The target was a bacterial HicB-like antitoxin, or possibly one domain of it, from a toxin-antitoxin system. Its binding site combined an acidic turn, a strand bearing an exposed tryptophan, and a helix face with both hydrophobic and acidic side chains.

Target sequence: MKSYIFRVKIEPDEDTWHARVPELEDRGAATWGNSQEEALRNIQEVARMVIEEMLRDGEPIPEGVKVYNEPLVSVTV

The binder was an antibody Fv with a heavy chain (HC) and a light chain (LC), each numbered sequentially. Residues without a chain label belong to the target.

Starting design: VH: EVQLVESGGGLVQPGKSLKLSCEASGFTFSDYGMHWVRQAPGRGLESVAYISSRGSSIKYADAVKGRFTVSRDNAKNLLFLQMNILKSEDTAMYYCARLDPDTGYWGQGTMVTVSS VL: DIQMTQSPSSLPASLGDRVTINCQASQDIGIHLNWYQQKPGKAPKLLIYYASKLADGVPSRFSGSGSGRDSSFTISSLESEDIGSYYCQQSYTKYPTFGPGTKLEIK

In silico complex, binder last:
Amino acid sequence: MKSYIFRVKIEPDEDTWHARVPELEDRGAATWGNSQEEALRNIQEVARMVIEEMLRDGEPIPEGVKVYNEPLVSVTV
Amino acid sequence: EVQLVESGGGLVQPGKSLKLSCEASGFTFSDYGMHWVRQAPGRGLESVAYISSRGSSIKYADAVKGRFTVSRDNAKNLLFLQMNILKSEDTAMYYCARLDPDTGYWGQGTMVTVSS
Amino acid sequence: DIQMTQSPSSLPASLGDRVTINCQASQDIGIHLNWYQQKPGKAPKLLIYYASKLADGVPSRFSGSGSGRDSSFTISSLESEDIGSYYCQQSYTKYPTFGPGTKLEIK
Repeated sequence: MKSYIFRVKIEPDEDTWHARVPELEDRGAATWGNSQEEALRNIQEVARMVIEEMLRDGEPIPEGVKVYNEPLVSVTV
Repeated sequence: EVQLVESGGGLVQPGKSLKLSCEASGFTFSDYGMHWVRQAPGRGLESVAYISSRGSSIKYADAVKGRFTVSRDNAKNLLFLQMNILKSEDTAMYYCARLDPDTGYWGQGTMVTVSS
Repeated sequence: DIQMTQSPSSLPASLGDRVTINCQASQDIGIHLNWYQQKPGKAPKLLIYYASKLADGVPSRFSGSGSGRDSSFTISSLESEDIGSYYCQQSYTKYPTFGPGTKLEIK
């Protein structure tokens, strides 16, 4: 099991929210949502699909994406 | 169980006005941006208007800008399209839609016919 | 606005055929491409989102692929119930735009 860690930028866009992963943005890792929570859920799914496509194509994972061979947990305080 | 139900279509003469309504249910209407999409007979789908969840962001197709006004009443779960100065090229099925990045919900449409 | 094009505009095909429809965007939209099916007299129905993910209840004979500016949609073995029009739609922005459509007919 591998974990891929990257930062997400979430910014308001009028009364919607834009979300992106800077390290994967040139591969389409950007989306939007009607709320901050929706945008965060959407960018997680989009980023997963981007990484899966890169792995299928044999493309190297960008240096700014941290890769671990173990499950990880994040906590926001 | 998302349901969108349009009403207010009909036959009108060029230069006249018509107001469409869409009643939403099965989701928290005030949390979502909404769309009007039209389809002329035998033609493709064309986005007409967008209004954000609280109405602070609005966009129109160039063909309707200045003639159509989209609005919403979040307390009543209603979306509206005020169509002024109607032209024969506005003849179409008008759909109320909620178009998110990963899904799309559509009503059955209401037919607007603009004819002399 | 992001302009969408589609080819072919009309597609006669036989039952059992593999059918492919192409879509192009005027800019890079990543994987933010949806596919709709519309049967005569009905509202559009979402088949594919994020370029390749099947919407709930959509048969596995439908598939999509692509990213960036170019995407494609495939029916692996055409069935009579697949007759209708097919539209690509960019979901890259909150202001969606649609391809001009492909009319799929039995020849």

Each trial tested a replacement against the incumbent, the best design up to that point. All structures and binding effects were computed estimates, and only experiments could confirm them.

## Trial 1: HC position 57

The first replacement was HC serine 57 to lysine, in CDR-H2, where the serine lay against Glu14 and hydrogen-bonded to it. The variant came out about level in the prediction, so the starting design remained the incumbent. The lysine touched Glu14 without a hydrogen bond or salt bridge. Nearby, Asp15 exchanged some binder partners for others, and these gains and losses may have cancelled.

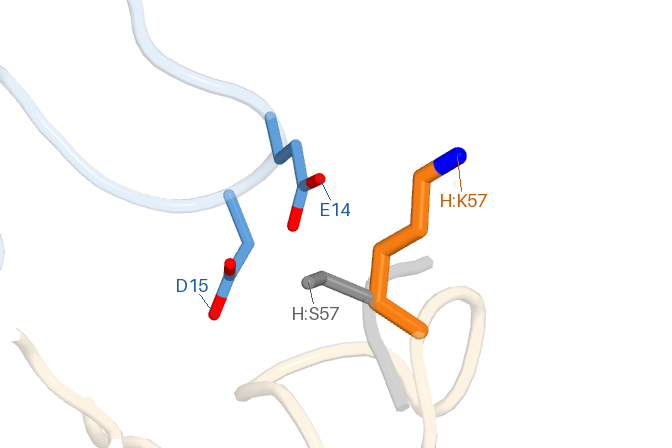
HC serine 57 to lysine beside Glu14 and Asp15, with the old side chain gray, the new one orange and target residues blue. Throughout, dashed lines are the polar contacts of just the one model drawn; only those that persist from model to model count as bonds in the text.

## Trial 2: LC position 32

In CDR-L1, the replacement was LC histidine 32 to asparagine. The histidine had hydrogen-bonded to the Ala30 backbone and rested against Thr31. The variant outperformed the incumbent in silico by a wide margin and took its place. Asparagine kept the backbone bond, and LC Tyr50 gained a hydrogen bond to Thr31, although contacts with Met49 and Trp32 were lost elsewhere. The smaller amide probably let the light chain settle better against the strand.

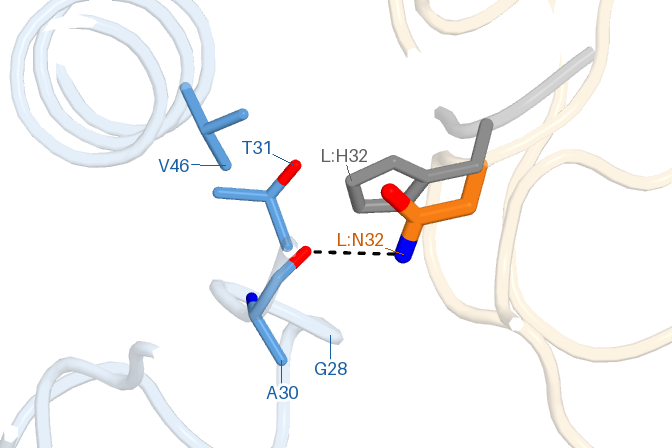
LC histidine 32 to asparagine, with Gly28, Ala30, Thr31 and Val46.

## Trial 3: HC position 101

HC proline 101 to methionine altered a CDR-H3 residue that sat against Trp32. This design came out far behind in the prediction. Methionine still met Trp32, so the contacts alone did not explain the drop. A long, flexible side chain may have fitted poorly where the compact ring had been.

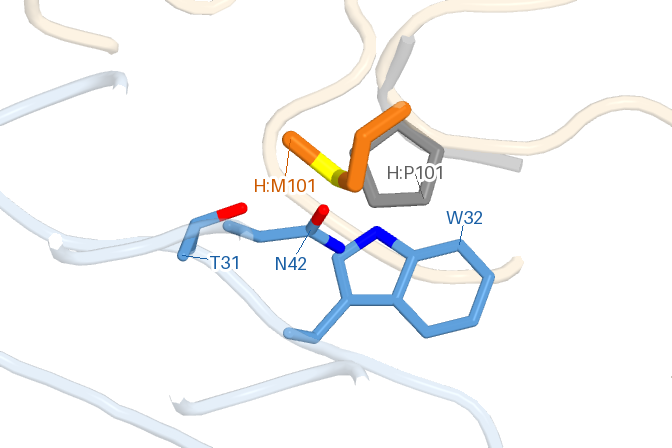
HC proline 101 to methionine, with Thr31, Trp32 and Asn42.

## Trial 4: HC position 101

HC proline 101 to glycine removed the ring that touched Trp32. The variant underperformed in silico. Glycine only grazed the tryptophan, LC Tyr50 lost its bond to Thr31, and HC Asp102 came near the like-charged Glu38. Less hydrophobic contact and a looser loop were plausible causes.

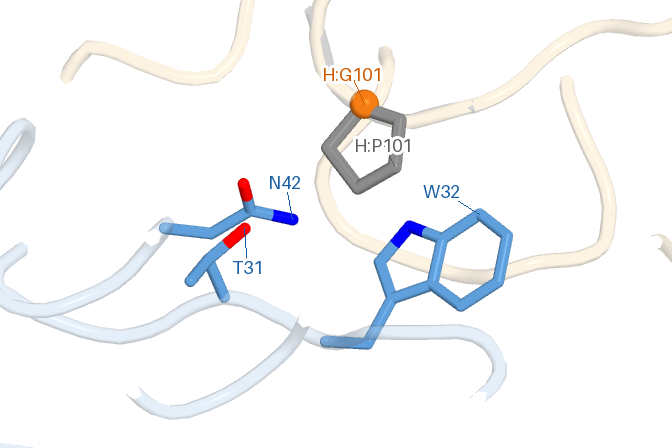
HC proline 101 to glycine, with Thr31, Trp32 and Asn42.

## Trial 5: HC position 53

The replacement HC serine 53 to valine changed a CDR-H2 residue that only brushed Asp15. The prediction put it roughly even with the incumbent, which stayed. Valine reached Asn34, but HC Tyr32 lost contact with that residue and LC Lys53 lost its salt bridge to Glu45. The new contact apparently brought no net benefit.

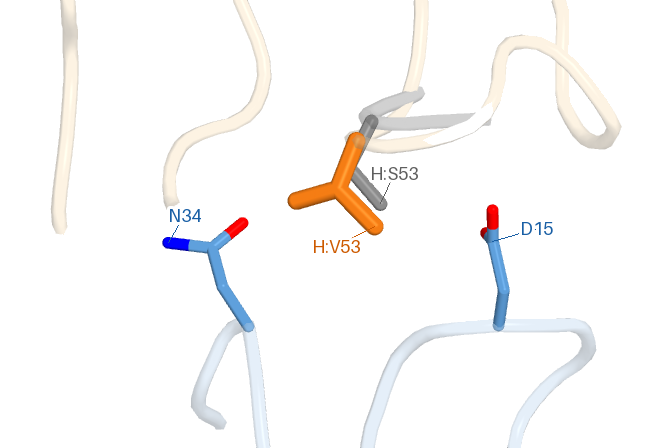
HC serine 53 to valine, with Asp15 and Asn34.

## Trial 6: HC position 101

HC proline 101 to alanine put a methyl group in place of the ring against Trp32. The two designs performed about equally in silico, and proline was retained. Alanine preserved the tryptophan contact, suggesting that a small nonpolar side chain mattered more than proline's rigidity.

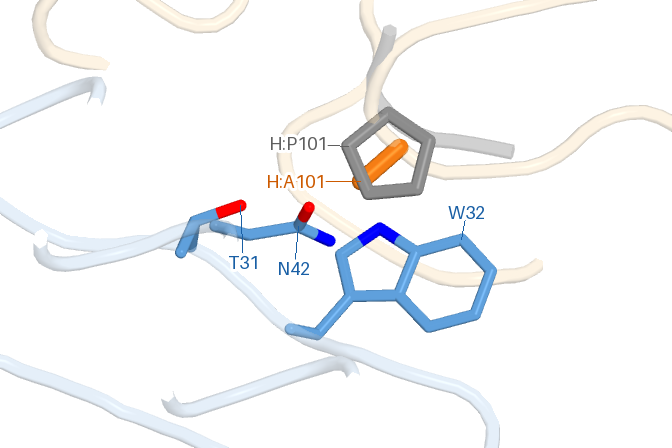
HC proline 101 to alanine, with Thr31, Trp32 and Asn42.

## Trial 7: LC position 32

LC asparagine 32 to tryptophan exchanged the amide bonded to the Ala30 backbone for a large aromatic ring. In the prediction, it came out far behind. The complex could not be modelled reliably, so no new contacts could be assigned. Together with asparagine's advantage over histidine, the result suggested limited room here.

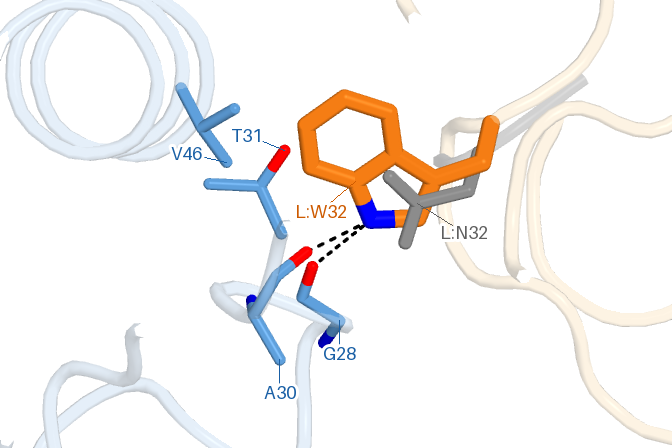
LC asparagine 32 to tryptophan, with Gly28, Ala30, Thr31 and Val46.

## Trial 8: HC position 100

In CDR-H3, the replacement was HC aspartate 100 to tyrosine. The aspartate had hydrogen-bonded to Asn34 while lying near the like-charged Glu38. The variant underperformed badly in silico. Tyrosine lay against Trp32 and Asn34 but lacked the hydrogen bond, and Asn34 switched its backbone partner from HC Gly33 to HC Asp31. Disturbing this polar arrangement may have cost more than relieving the repulsion gained.

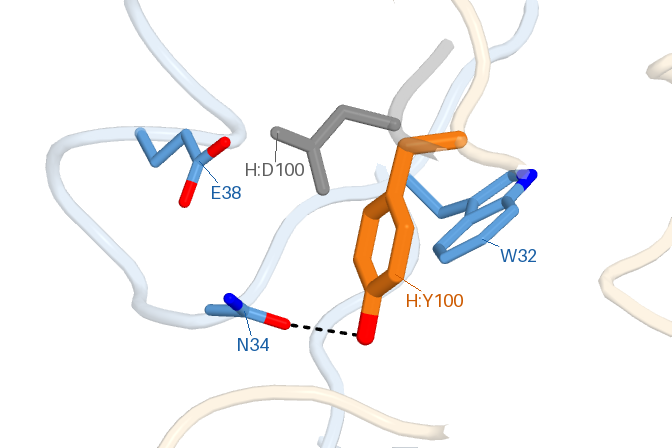
HC aspartate 100 to tyrosine, with Trp32, Asn34 and Glu38.

## Trial 9: HC position 54

HC arginine 54 to serine shortened a CDR-H2 residue that bonded to Asp15 through its backbone. The variant came out ahead in the prediction and became the incumbent. Serine hydrogen-bonded to Asp15, while the salt bridge from LC Lys53 to Glu45 disappeared. The arginine had formed no salt bridge, and a short hydroxyl side chain was probably better placed to meet the carboxylate.

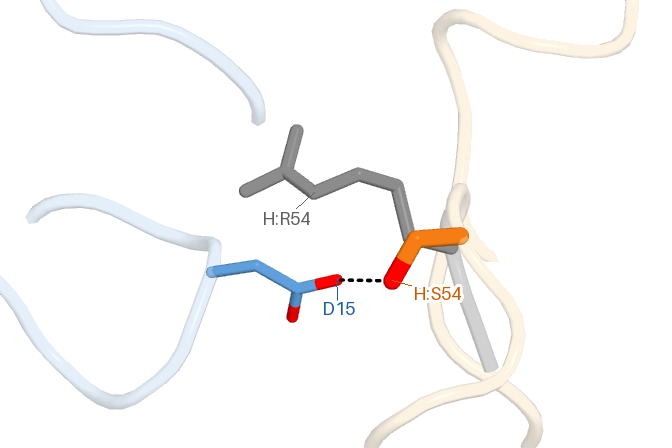
HC arginine 54 to serine, with Asp15.

## Trial 10: LC position 91

LC serine 91 to arginine enlarged a CDR-L3 residue whose backbone hydrogen-bonded to Trp32. The incumbent outperformed this variant by a large margin in silico. Arginine kept the bond and added contact with Trp32, but LC Tyr50 no longer rested against Thr31 and LC Tyr95 lost a bond to Glu14. Its bulk may have displaced neighbouring residues.

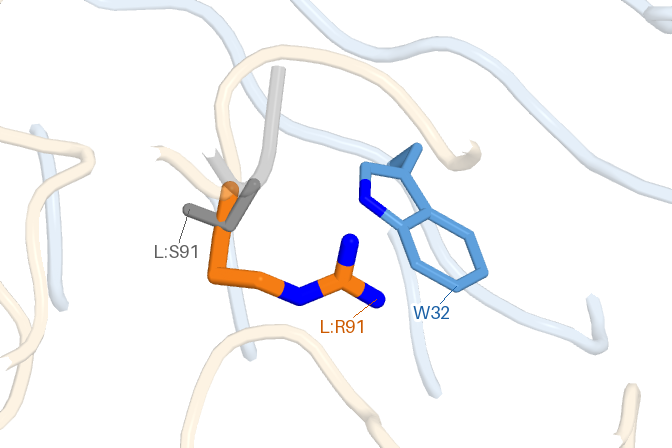
LC serine 91 to arginine, with Trp32.

## Trial 11: HC position 52

HC serine 52 to arginine changed another CDR-H2 hydrogen-bond partner of Asp15. The design came out far behind in the prediction. Arginine touched Glu14 and formed a salt bridge with Asp15, which gained bonds to HC Tyr50 and HC Ser53 but lost those to HC Ser54 and HC Ser56. HC Gly33 also let go of Asn34. Complementary charge seemingly could not compensate for disrupting the serine cluster.

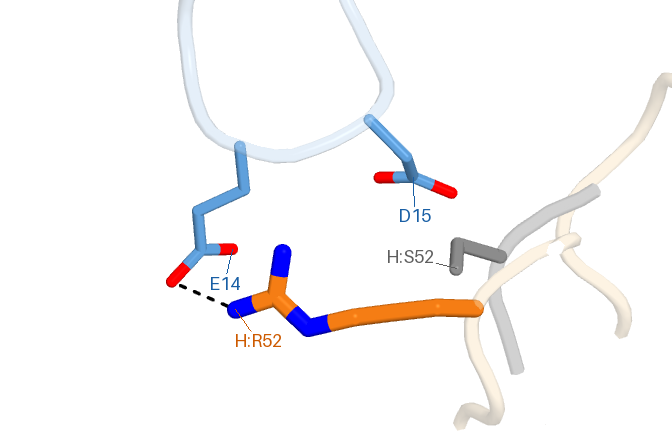
HC serine 52 to arginine, with Glu14 and Asp15.

## Trial 12: LC position 53

In CDR-L2, LC lysine 53 to tyrosine changed a residue lying against Met49 on the helix. It underperformed heavily in silico. Tyrosine also touched Met49, and the contacts offered no explanation. Losing a positive charge near the acidic helix may have mattered, although the incumbent had no salt bridge there.

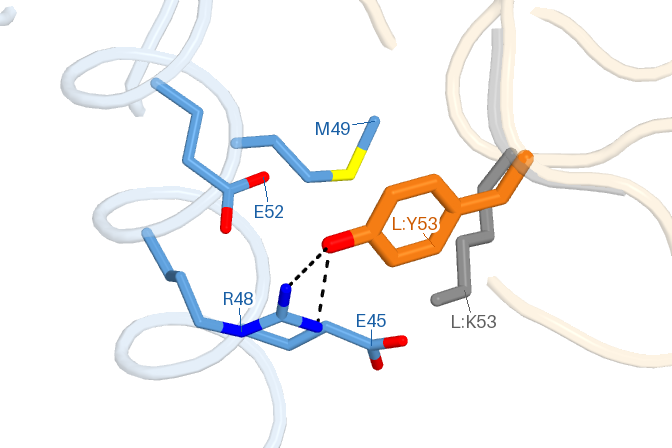
LC lysine 53 to tyrosine, with Glu45, Arg48, Met49 and Glu52.

## Trial 13: LC position 50

The replacement LC tyrosine 50 to methionine concerned a CDR-L2 residue that hydrogen-bonded to Thr31 and nestled against Thr31, Glu45, Val46 and Met49. The prediction placed the variant far behind. Methionine kept the helix contacts but lost Thr31, and a restored salt bridge from LC Lys53 to Glu45 did not rescue it. Tyrosine's ring and hydroxyl probably mattered because they spanned helix and strand.

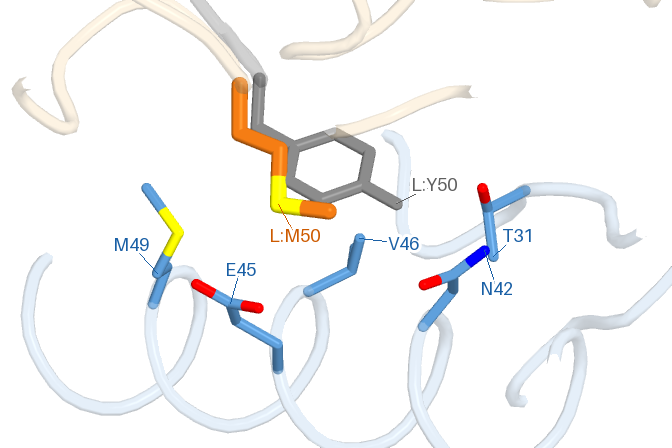
LC tyrosine 50 to methionine, with Thr31, Asn42, Glu45, Val46 and Met49.

## Trial 14: HC position 101

HC proline 101 to isoleucine put a branched side chain where the ring met Trp32. This variant underperformed markedly in silico. The tryptophan contact survived, but despite some gains elsewhere, HC Asp100 lost its bond to Asn34, LC Tyr49 its bond to Glu45, and LC Tyr50 its snug fit against Thr31. With methionine also far behind, glycine behind and alanine level, the position appeared to suit a small nonpolar side chain.

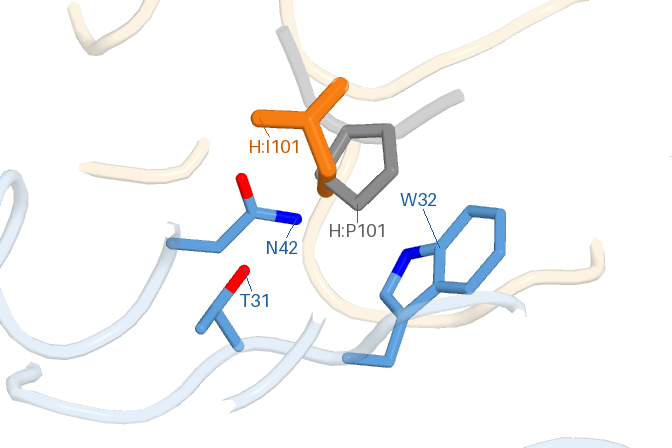
HC proline 101 to isoleucine, with Thr31, Trp32 and Asn42.

## Trial 15: HC position 52

HC serine 52 to leucine removed a hydroxyl bonded to Asp15. The variant came out a long way behind in the prediction. Leucine pressed against Glu14 and Asp15 without bonding to either, and LC Tyr95 lost its bond to Glu14. Since arginine had also fared poorly, this position probably needed to be both small and polar.

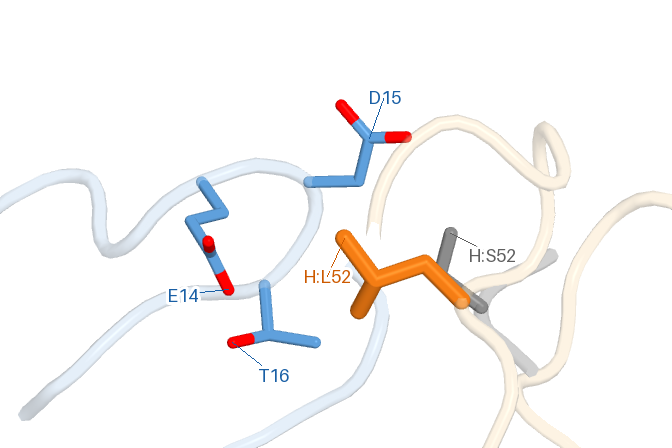
HC serine 52 to leucine, with Glu14, Asp15 and Thr16.

## Trial 16: LC position 30

LC glycine 30 to tyrosine added a side chain in CDR-L1, where glycine had scarcely reached Gly28. The variant outperformed the incumbent in silico and replaced it. Tyrosine hydrogen-bonded to Glu25 and lay across Glu25, Gly28 and Ala30, while LC Ile31 gained contact with Gly28. The ring likely found open surface and extended the interface.

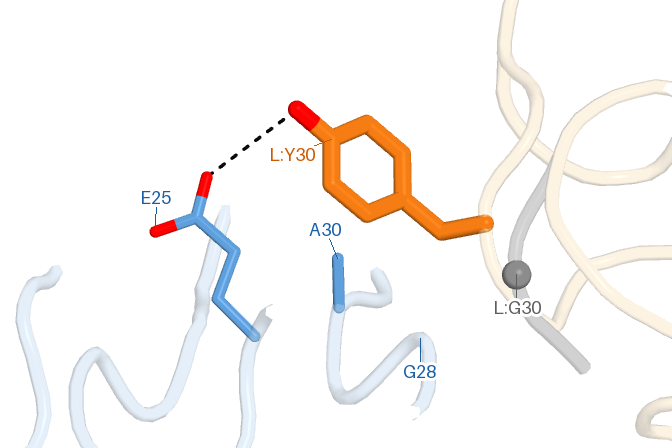
LC glycine 30 to tyrosine, with Glu25, Gly28 and Ala30.

## The resulting design

The best design overall carried LC histidine 32 to asparagine, HC arginine 54 to serine and LC glycine 30 to tyrosine. It came out far ahead of the starting design in the prediction, with a confidently modelled interface.

Final design: VH: EVQLVESGGGLVQPGKSLKLSCEASGFTFSDYGMHWVRQAPGRGLESVAYISSSGSSIKYADAVKGRFTVSRDNAKNLLFLQMNILKSEDTAMYYCARLDPDTGYWGQGTMVTVSS VL: DIQMTQSPSSLPASLGDRVTINCQASQDIYINLNWYQQKPGKAPKLLIYYASKLADGVPSRFSGSGSGRDSSFTISSLESEDIGSYYCQQSYTKYPTFGPGTKLEIK

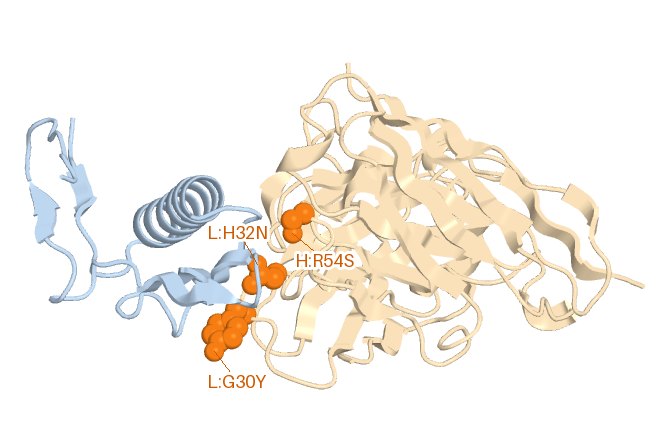
The whole final complex, with the target pale blue, the binder pale orange and side chains that differ from the start as orange spheres.

## What the target wanted

At the acidic turn, the predictions favored short hydroxyl side chains, with HC Ser52, Ser54, Ser56 and Ser57 all bonding to Asp15. LC Lys94, never varied, supplied salt bridges to Asp13 and Glu14. Along the strand, they favored compact residues: proline or alanine at HC 101 and serine at LC 91 against Trp32, and asparagine at LC 32 for the Ala30 backbone.

Tyrosine was favored at LC 50, spanning Thr31 and the helix, and at LC 30, reaching the Glu25 loop. HC Asp100 and LC Lys53 were both better kept than changed to tyrosine.

The predictions argued against bulk at HC 52, HC 101, LC 32 and LC 91, and against glycine at HC 101. Although the site was acidic, no added positive charge improved predicted binding, and side-chain size and hydrogen-bond placement appeared to be better guides.